# Design review: a minibinder for a bacterial CHC2-type zinc finger domain

Arg137 of the target stands out at this site: a positive charge on a helix, close to the greasy side chains of Leu116 and Ile119. The surface around it is mostly helical, with Leu107, Ala111 and Val112 adding more hydrophobic area, and Arg60 and Arg104 adding more positive charge. A binder here has to deal with both grease and charge.

The target is a CHC2-type zinc finger domain-containing protein from Bacteria; domains of this type are best known from bacterial DNA primases. Every structure and every outcome below came from calculation, and none was measured at the bench.

Target sequence: MGFDRRNLPDAVGYYESEGLKLTGRGKWRTTECKFHGGSDSMRINTDSGAFACMAGCGARGGDVLAYHMAQHGLEFVEAAKALGAWIDDGRPATQHKPTPLSPRQALEVLAVEANLVAIAAANVAHGVVLSQVDLSRVLTASGRITRLVEVFA

The binder was an 89-residue helical minibinder. Its starting version had no reliable predicted placement on the target, so the first contacts could not be read.

Starting design: DEEDEEELEYLKDKFISLAEEFDEEFGKAVFKILKRLMEGGSDNIIYEFQKIARKYFKRGPFSLEIFETAMELLQEIIRVFRRIRRRRR

In silico complex, binder last:
Amino acid sequence: MGFDRRNLPDAVGYYESEGLKLTGRGKWRTTECKFHGGSDSMRINTDSGAFACMAGCGARGGDVLAYHMAQHGLEFVEAAKALGAWIDDGRPATQHKPTPLSPRQALEVLAVEANLVAIAAANVAHGVVLSQVDLSRVLTASGRITRLVEVFA
Amino acid sequence: DEEDEEELEYLKDKFISLAEEFDEEFGKAVFKILKRLMEGGSDNIIYEFQKIARKYFKRGPFSLEIFETAMELLQEIIRVFRRIRRRRR
Repeated sequence: MGFDRRNLPDAVGYYESEGLKLTGRGKWRTTECKFHGGSDSMRINTDSGAFACMAGCGARGGDVLAYHMAQHGLEFVEAAKALGAWIDDGRPATQHKPTPLSPRQALEVLAVEANLVAIAAANVAHGVVLSQVDLSRVLTASGRITRLVEVFA
Repeated sequence: DEEDEEELEYLKDKFISLAEEFDEEFGKAVFKILKRLMEGGSDNIIYEFQKIARKYFKRGPFSLEIFETAMELLQEIIRVFRRIRRRRR
């Protein structure tokens, strides 16, 4: 009897079953945040099931189990059973806390934002005056980095 | 499965086309990145792409929009590639 992470449902399928519409096509999709009511502030990792609200409401976690626990007010074993990840195989029970968003996942997001800032800086060094669109994108990059720091705080 | 493989080919074509539209030599570099991914599943594909792209930053102004779109496409390509590999094992 015990938790087996391999039995957690597919991330995309799970979040869609919770009534979320995932937009975008990358590893990190966008959806509503049901924890604070934001229409497009939740980021979902389609590989791991990690989630983080980019509006700073505090909702975050490392997998679909963590989301299920938070969304439905369930304890670890109850959520694991609900998702089919609690295996009755006669082995000693193992208690697992939900996995938080990993530093590697955060660094992957940061890598894109950092290179956008570097491109803008290189363009300025080549004598280019940044357009309002490019300046806005750079400021967005700064905001995204700041919000990722809050996810780990 | 068949939908995943069709998606992968679609994304690869978009990635190459985007890069070639910007610069023919950049398109060749992108093609090499995709070939390395398909042949070896390199752990550092995103890092290698960023390293190559930084060389082009030095040669003259580079589009933030093109770079962001290229990164999003590459991330999608890797996601689909890993899903296909997972099913094949």

## Leu11→Ile/Glu76→Asp

Leu11 sat in the binder's first helix and Glu76 in its fourth. Neither had a contact that could be trusted. Both changes were conservative: one reshaped a greasy side chain, the other shortened an acid.

Leu11→Ile/Glu76→Asp vs. the running best (predicted binding): advantage to the running best. The starting design was kept. The mutant had no reliable placement either, so the contacts offer no explanation.

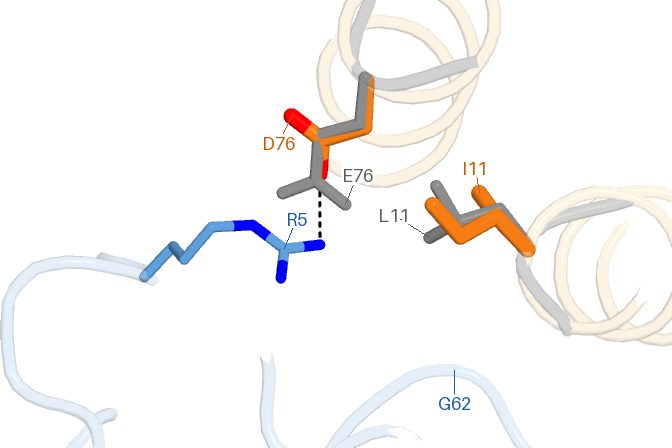
Leu11→Ile/Glu76→Asp, with the old side chains in gray, the new ones in orange, and target residues Arg5 and Gly62 in blue. Throughout, dashed lines are the polar contacts of just the one model drawn; the discussion ignores those that don't recur across predictions.

## Pro61→Leu/Arg79→Gln

Pro61 lay in the loop before helix 4, and Arg79 lay within that helix. Again, no contacts could be assigned. The changes replaced a rigid loop residue with a flexible one and removed a positive charge.

Next to the running best, this mutant was predicted to bind the target worse, and it was set aside. With no dependable pose on either side, the cause stays open.

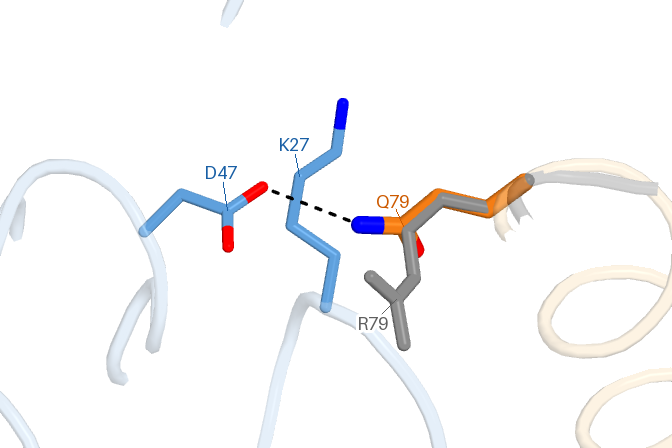
Arg79→Gln, shown with target residues Lys27 and Asp47.

## Tyr47→Phe

Tyr47 was in helix 3, with no readable contact. This single change removed only the ring's hydroxyl group.

The Tyr47→Phe mutant showed improved predicted binding to the target and became the running best. Phe47 itself made no steady contact with the target, so the contacts don't account for the gain.

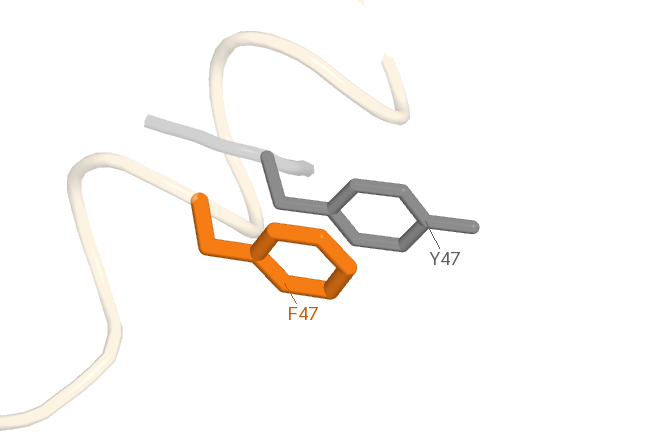
Tyr47→Phe, with no target residue close enough to be drawn.

## Lys58→Ile/Arg79→Phe

Lys58, near the end of helix 3, made a hydrogen bond through its backbone to the target's His126. Arg79 in helix 4 only grazed the target's Asp47. Both changes swapped a positive charge for a hydrophobic side chain.

Lys58→Ile/Arg79→Phe vs. the running best (predicted binding): advantage to the running best, which stayed in place. The mutant lost its reliable pose. Giving up two charged, water-friendly side chains may have contributed, but the pair can't be separated.

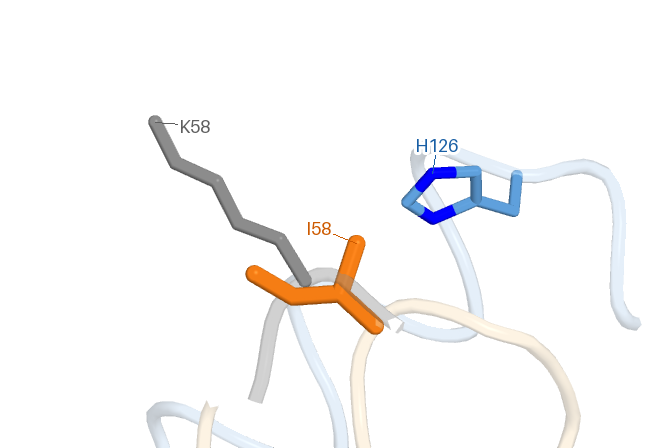
Lys58→Ile, near target residue His126.

## Gln50→Met/Leu64→Met

Gln50 in helix 3 hydrogen-bonded to the target's Asn115. Leu64 in helix 4 rested against Leu116, Ile119, Ala120 and Arg137.

Next to the running best, this mutant was predicted to bind the target better, and both changes were carried forward. Met50 now lay against Ala111 and Val112, while Met64 kept its old neighbors and added Asp134 and Val138. The binder also shifted, and Phe57 lost its contact with Asn115. Long, flexible methionines probably suited this greasy surface, though the two were never tested apart.

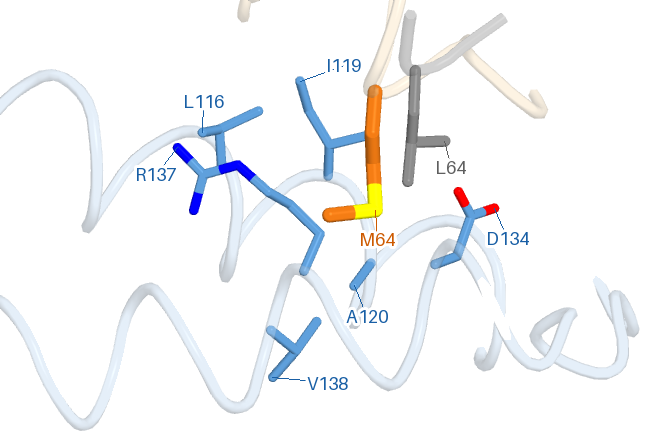
Leu64→Met, among target residues Leu116, Ile119, Ala120, Asp134, Arg137 and Val138.

## Ala53→Val/Glu68→Asp

Ala53 in helix 3 had no steady contact. Glu68 in helix 4 leaned on Leu116 and formed a salt bridge with the target's Arg137. The first change added bulk; the second shortened the acid but kept its charge.

The Ala53→Val/Glu68→Asp mutant showed improved predicted binding to the target and became the running best. Val53 just reached Ile119, and Asp68 held the salt bridge with Arg137. As the pose moved, Phe57 gained Ala122 and Phe67 gained Val112, while Lys58 lost its bond to His126. The extra hydrophobic contact is a plausible reason, with credit shared between the changes.

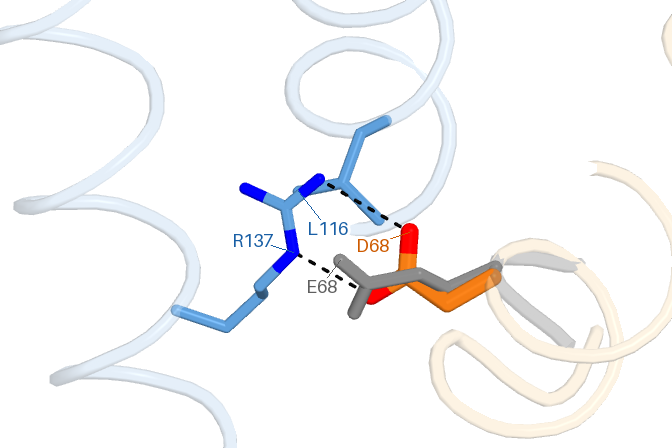
Glu68→Asp, beside target residues Leu116 and Arg137.

## Phe47→Met/Asp68→Ser

Phe47 now touched Ala111 lightly. Asp68 held its salt bridge with Arg137. The changes replaced an aromatic ring with a flexible chain, and an acid with a small neutral side chain.

Phe47→Met/Asp68→Ser vs. the running best (predicted binding): large advantage to the running best, which was kept. Met47 had no steady contact, Ser68 only brushed Leu116 and Arg137, and Phe67 no longer reached Val112. Loss of the charge pairing with Arg137 likely hurt, although the change at 47 may have added to it.

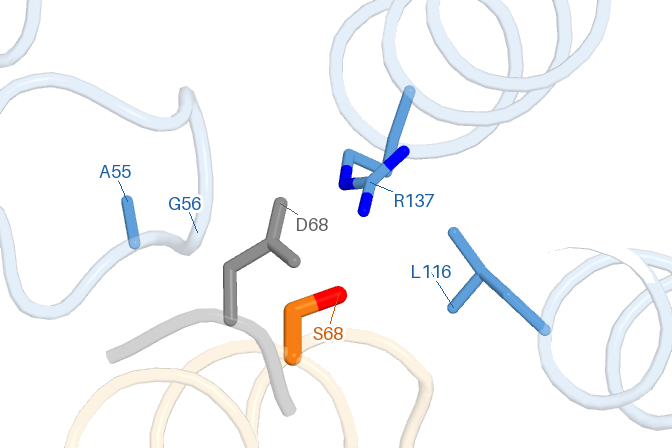
Asp68→Ser, shown with target residues Ala55, Gly56, Leu116 and Arg137.

## Arg54→Tyr/Phe67→Met

Arg54 in helix 3 hydrogen-bonded to Asn115. Phe67 in helix 4 was nestled against Val112, Leu116 and Ile119.

Next to the running best, this mutant was predicted to bind the target far worse, and it was dropped. No reliable pose remained. Losing the aromatic ring at 67 is one possible reason, but the change at Arg54 can't be ruled out.

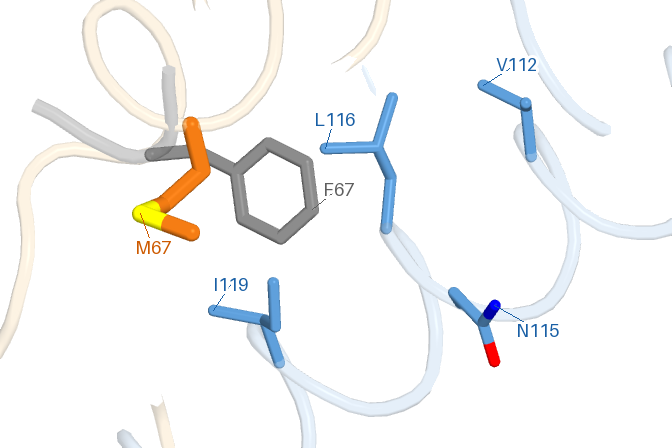
Phe67→Met, near target residues Val112, Asn115, Leu116 and Ile119.

## Tyr10→Gln/Val53→Leu

Tyr10 in helix 1 had no steady contact at this stage, and Val53 only skimmed Ile119. The changes replaced an aromatic ring with a polar chain and lengthened a greasy side chain.

The Tyr10→Gln/Val53→Leu mutant showed strongly reduced predicted binding to the target, so the running best stood. Leu53 did pack more fully against Ile119, but Met50 lost Ala111, Arg54 lost Asn115 and Phe57 lost Ala118. The larger side chain at 53 may have pushed its neighbors out of place.

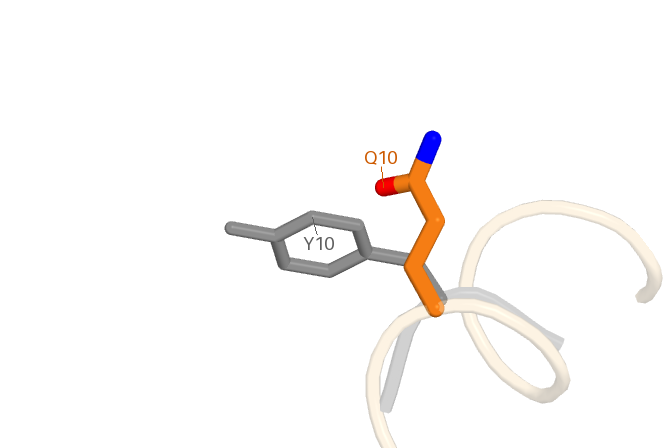
Tyr10→Gln, with no target residue close enough to be drawn.

## Met50→Val/Phe67→Tyr

Met50 lay against Ala111, Val112 and Asn115; Phe67 covered Val112, Leu116 and Ile119. One change shortened a side chain, and the other added a hydroxyl group to a ring.

Met50→Val/Phe67→Tyr vs. the running best (predicted binding): advantage to the mutant, which became the running best. Val50 kept only Asn115. Tyr67 stayed against Leu116 and Ile119, reached Asn115, and hydrogen-bonded to the backbone of Val112. Elsewhere, Phe47 gained Leu107 and Glu108, and Asp43 gained a backbone hydrogen bond to Arg104, while Arg54 lost Asn115. Tyrosine's mix of ring and polar group is a likely contributor, though the changes came together.

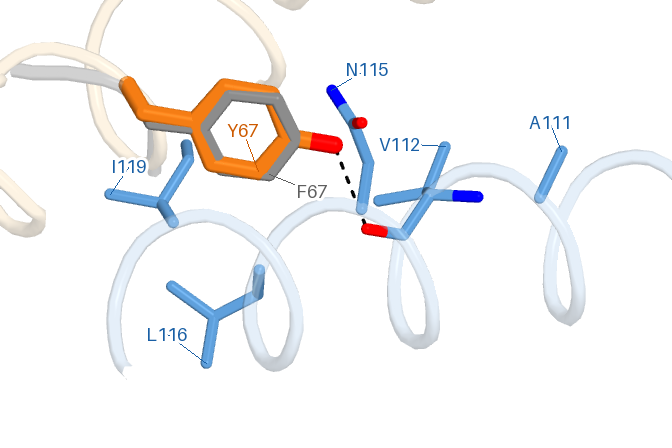
Phe67→Tyr, among target residues Ala111, Val112, Asn115, Leu116 and Ile119.

## Glu65→Lys/Arg82→Glu

Both positions lie in helix 4. Glu65 sat against the target's Met54, and Arg82 lightly touched its Glu108. Each change reversed a charge.

Next to the running best, this mutant was predicted to bind the target about equally well, and the running best was retained. Neither new side chain held a steady contact, and Tyr10 lost Phe76 while Asp43 lost Arg104. Those losses don't explain a tie.

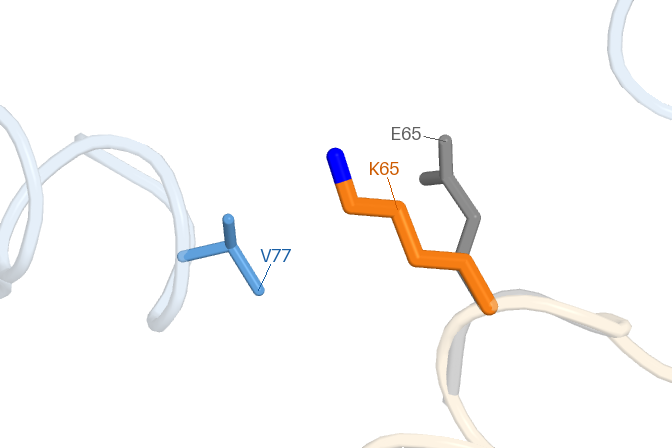
Glu65→Lys, near target residue Val77.

## Val50→Tyr/Gly60→Thr

Val50 packed against Asn115, and Gly60, in the loop after helix 3, just touched His126. Both changes added size.

The Val50→Tyr/Gly60→Thr mutant showed reduced predicted binding to the target and was not kept. Tyr50 actually gained contacts, reaching Ala111 and Val112 and hydrogen-bonding to the latter's backbone. But Asp43 and Asn44 both lost Arg104, and Phe47 lost Leu107. The bulky ring perhaps cost more nearby than it gained.

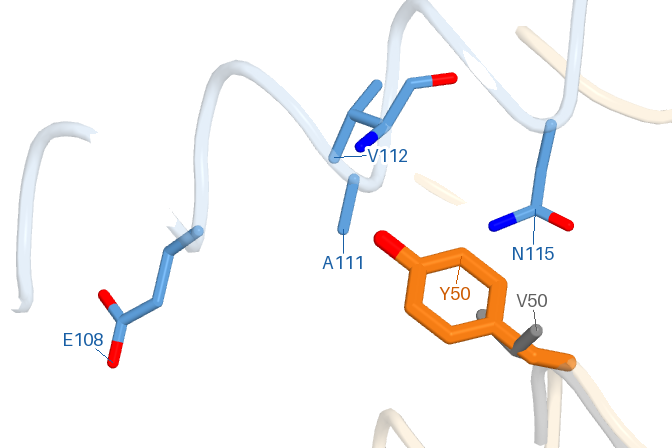
Val50→Tyr, shown with target residues Glu108, Ala111, Val112 and Asn115.

## Lys14→Leu/Thr69→Glu

Lys14 in helix 1 formed a salt bridge with the target's Asp63. Thr69 in helix 4 skirted Arg60, Gly61 and Gly62. One change removed a charge and the other introduced one.

Lys14→Leu/Thr69→Glu vs. the running best (predicted binding): a tie, and the running best stayed. Leu14 moved onto Met54, while Glu69 formed a new salt bridge with Arg60. One charge pair may simply have made up for the other.

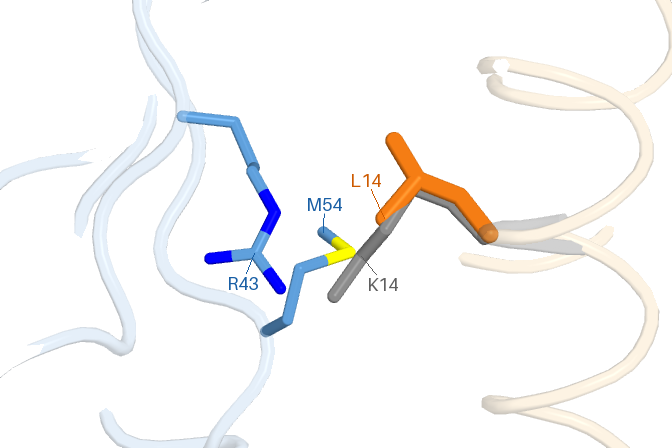
Lys14→Leu, near target residues Arg43 and Met54.

## Val53→Tyr/Arg83→Tyr

Val53 lightly touched Asn115 and Ile119. Arg83, late in helix 4, brushed the target's Thr94. Both positions received a large aromatic ring.

Next to the running best, this mutant was predicted to bind the target far worse, and it was rejected. Tyr83 gained Thr94 and His96, but Tyr53 kept only a faint touch on Asn115, and Phe57 lost that same residue. Tyrosine was probably too large at 53.

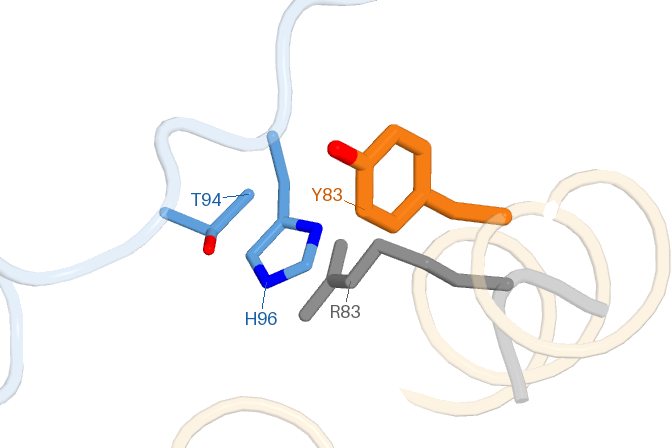
Arg83→Tyr, beside target residues Thr94 and His96.

## Asp68→Lys/Arg83→Thr

Asp68 rested against Arg60 and Arg137 and formed a salt bridge with Arg137. Arg83 again only brushed Thr94. The first change reversed a charge, and the second removed one.

The Asp68→Lys/Arg83→Thr mutant showed strongly reduced predicted binding to the target, leaving the running best unchanged. Its reliable pose was gone. Lysine at 68 would bring a positive charge toward two arginines, a likely source of repulsion.

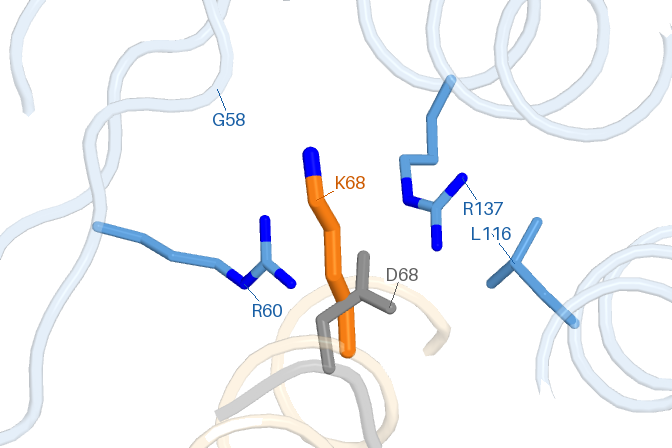
Asp68→Lys, laid onto the earlier design's pose, near target residues Gly58, Arg60, Leu116 and Arg137.

## The overall best

The best design was the Met50→Val/Phe67→Tyr mutant, which also carried Phe47, Val53, Met64 and Asp68. Its predicted binding was far better than the starting design's, and its modelled interface was confident.

Final design: DEEDEEELEYLKDKFISLAEEFDEEFGKAVFKILKRLMEGGSDNIIFEFVKIVRKYFKRGPFSMEIYDTAMELLQEIIRVFRRIRRRRR

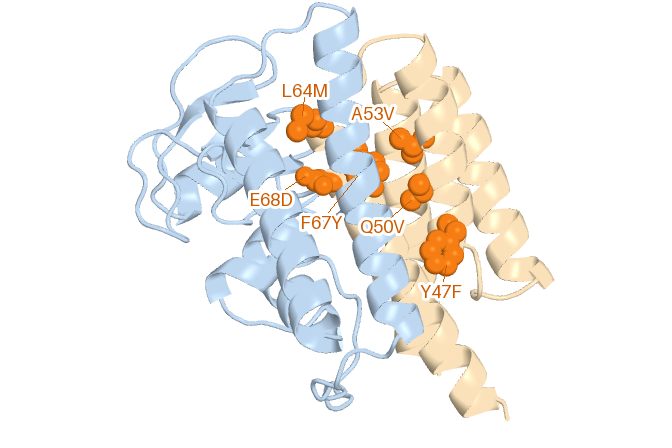
The whole final complex, with the target in pale blue, the binder in pale orange, and the side chains that differ from the start as orange spheres.

## What this target wants from a binder

The predictions favor a greasy center with charges placed around it. In helix 3, Phe47 covers Arg104, Leu107, Glu108 and Ala111, and Phe57 covers Asn115, Ala118, Ile119 and Ala122. Phenylalanine at 47 is the one choice supported by a change tested alone. Position 53 seems to want something small: valine was in a favored pair, whereas leucine and tyrosine were both in pairs that fared far worse. At 50, methionine and then valine came with gains, and tyrosine with a loss despite its added contacts.

In helix 4, Met64 suits the greasy ground near Leu116, and an aromatic residue looks best at 67, with tyrosine adding a bond to Val112's backbone. Position 68 calls for an acid facing Arg137: glutamate and aspartate both served, while serine and lysine came with large losses. Around the rim, Asp1 and Glu3 pair with Arg91, Glu72 with Arg60, and Lys14 with Asp63, though Lys14 could be replaced without predicted loss when Glu69 was added.

The predictions advise against bulk at 53, against losing the acid at 68, and against judging a change by its own new contacts alone. Most changes came in pairs, so these lessons are best tested one position at a time.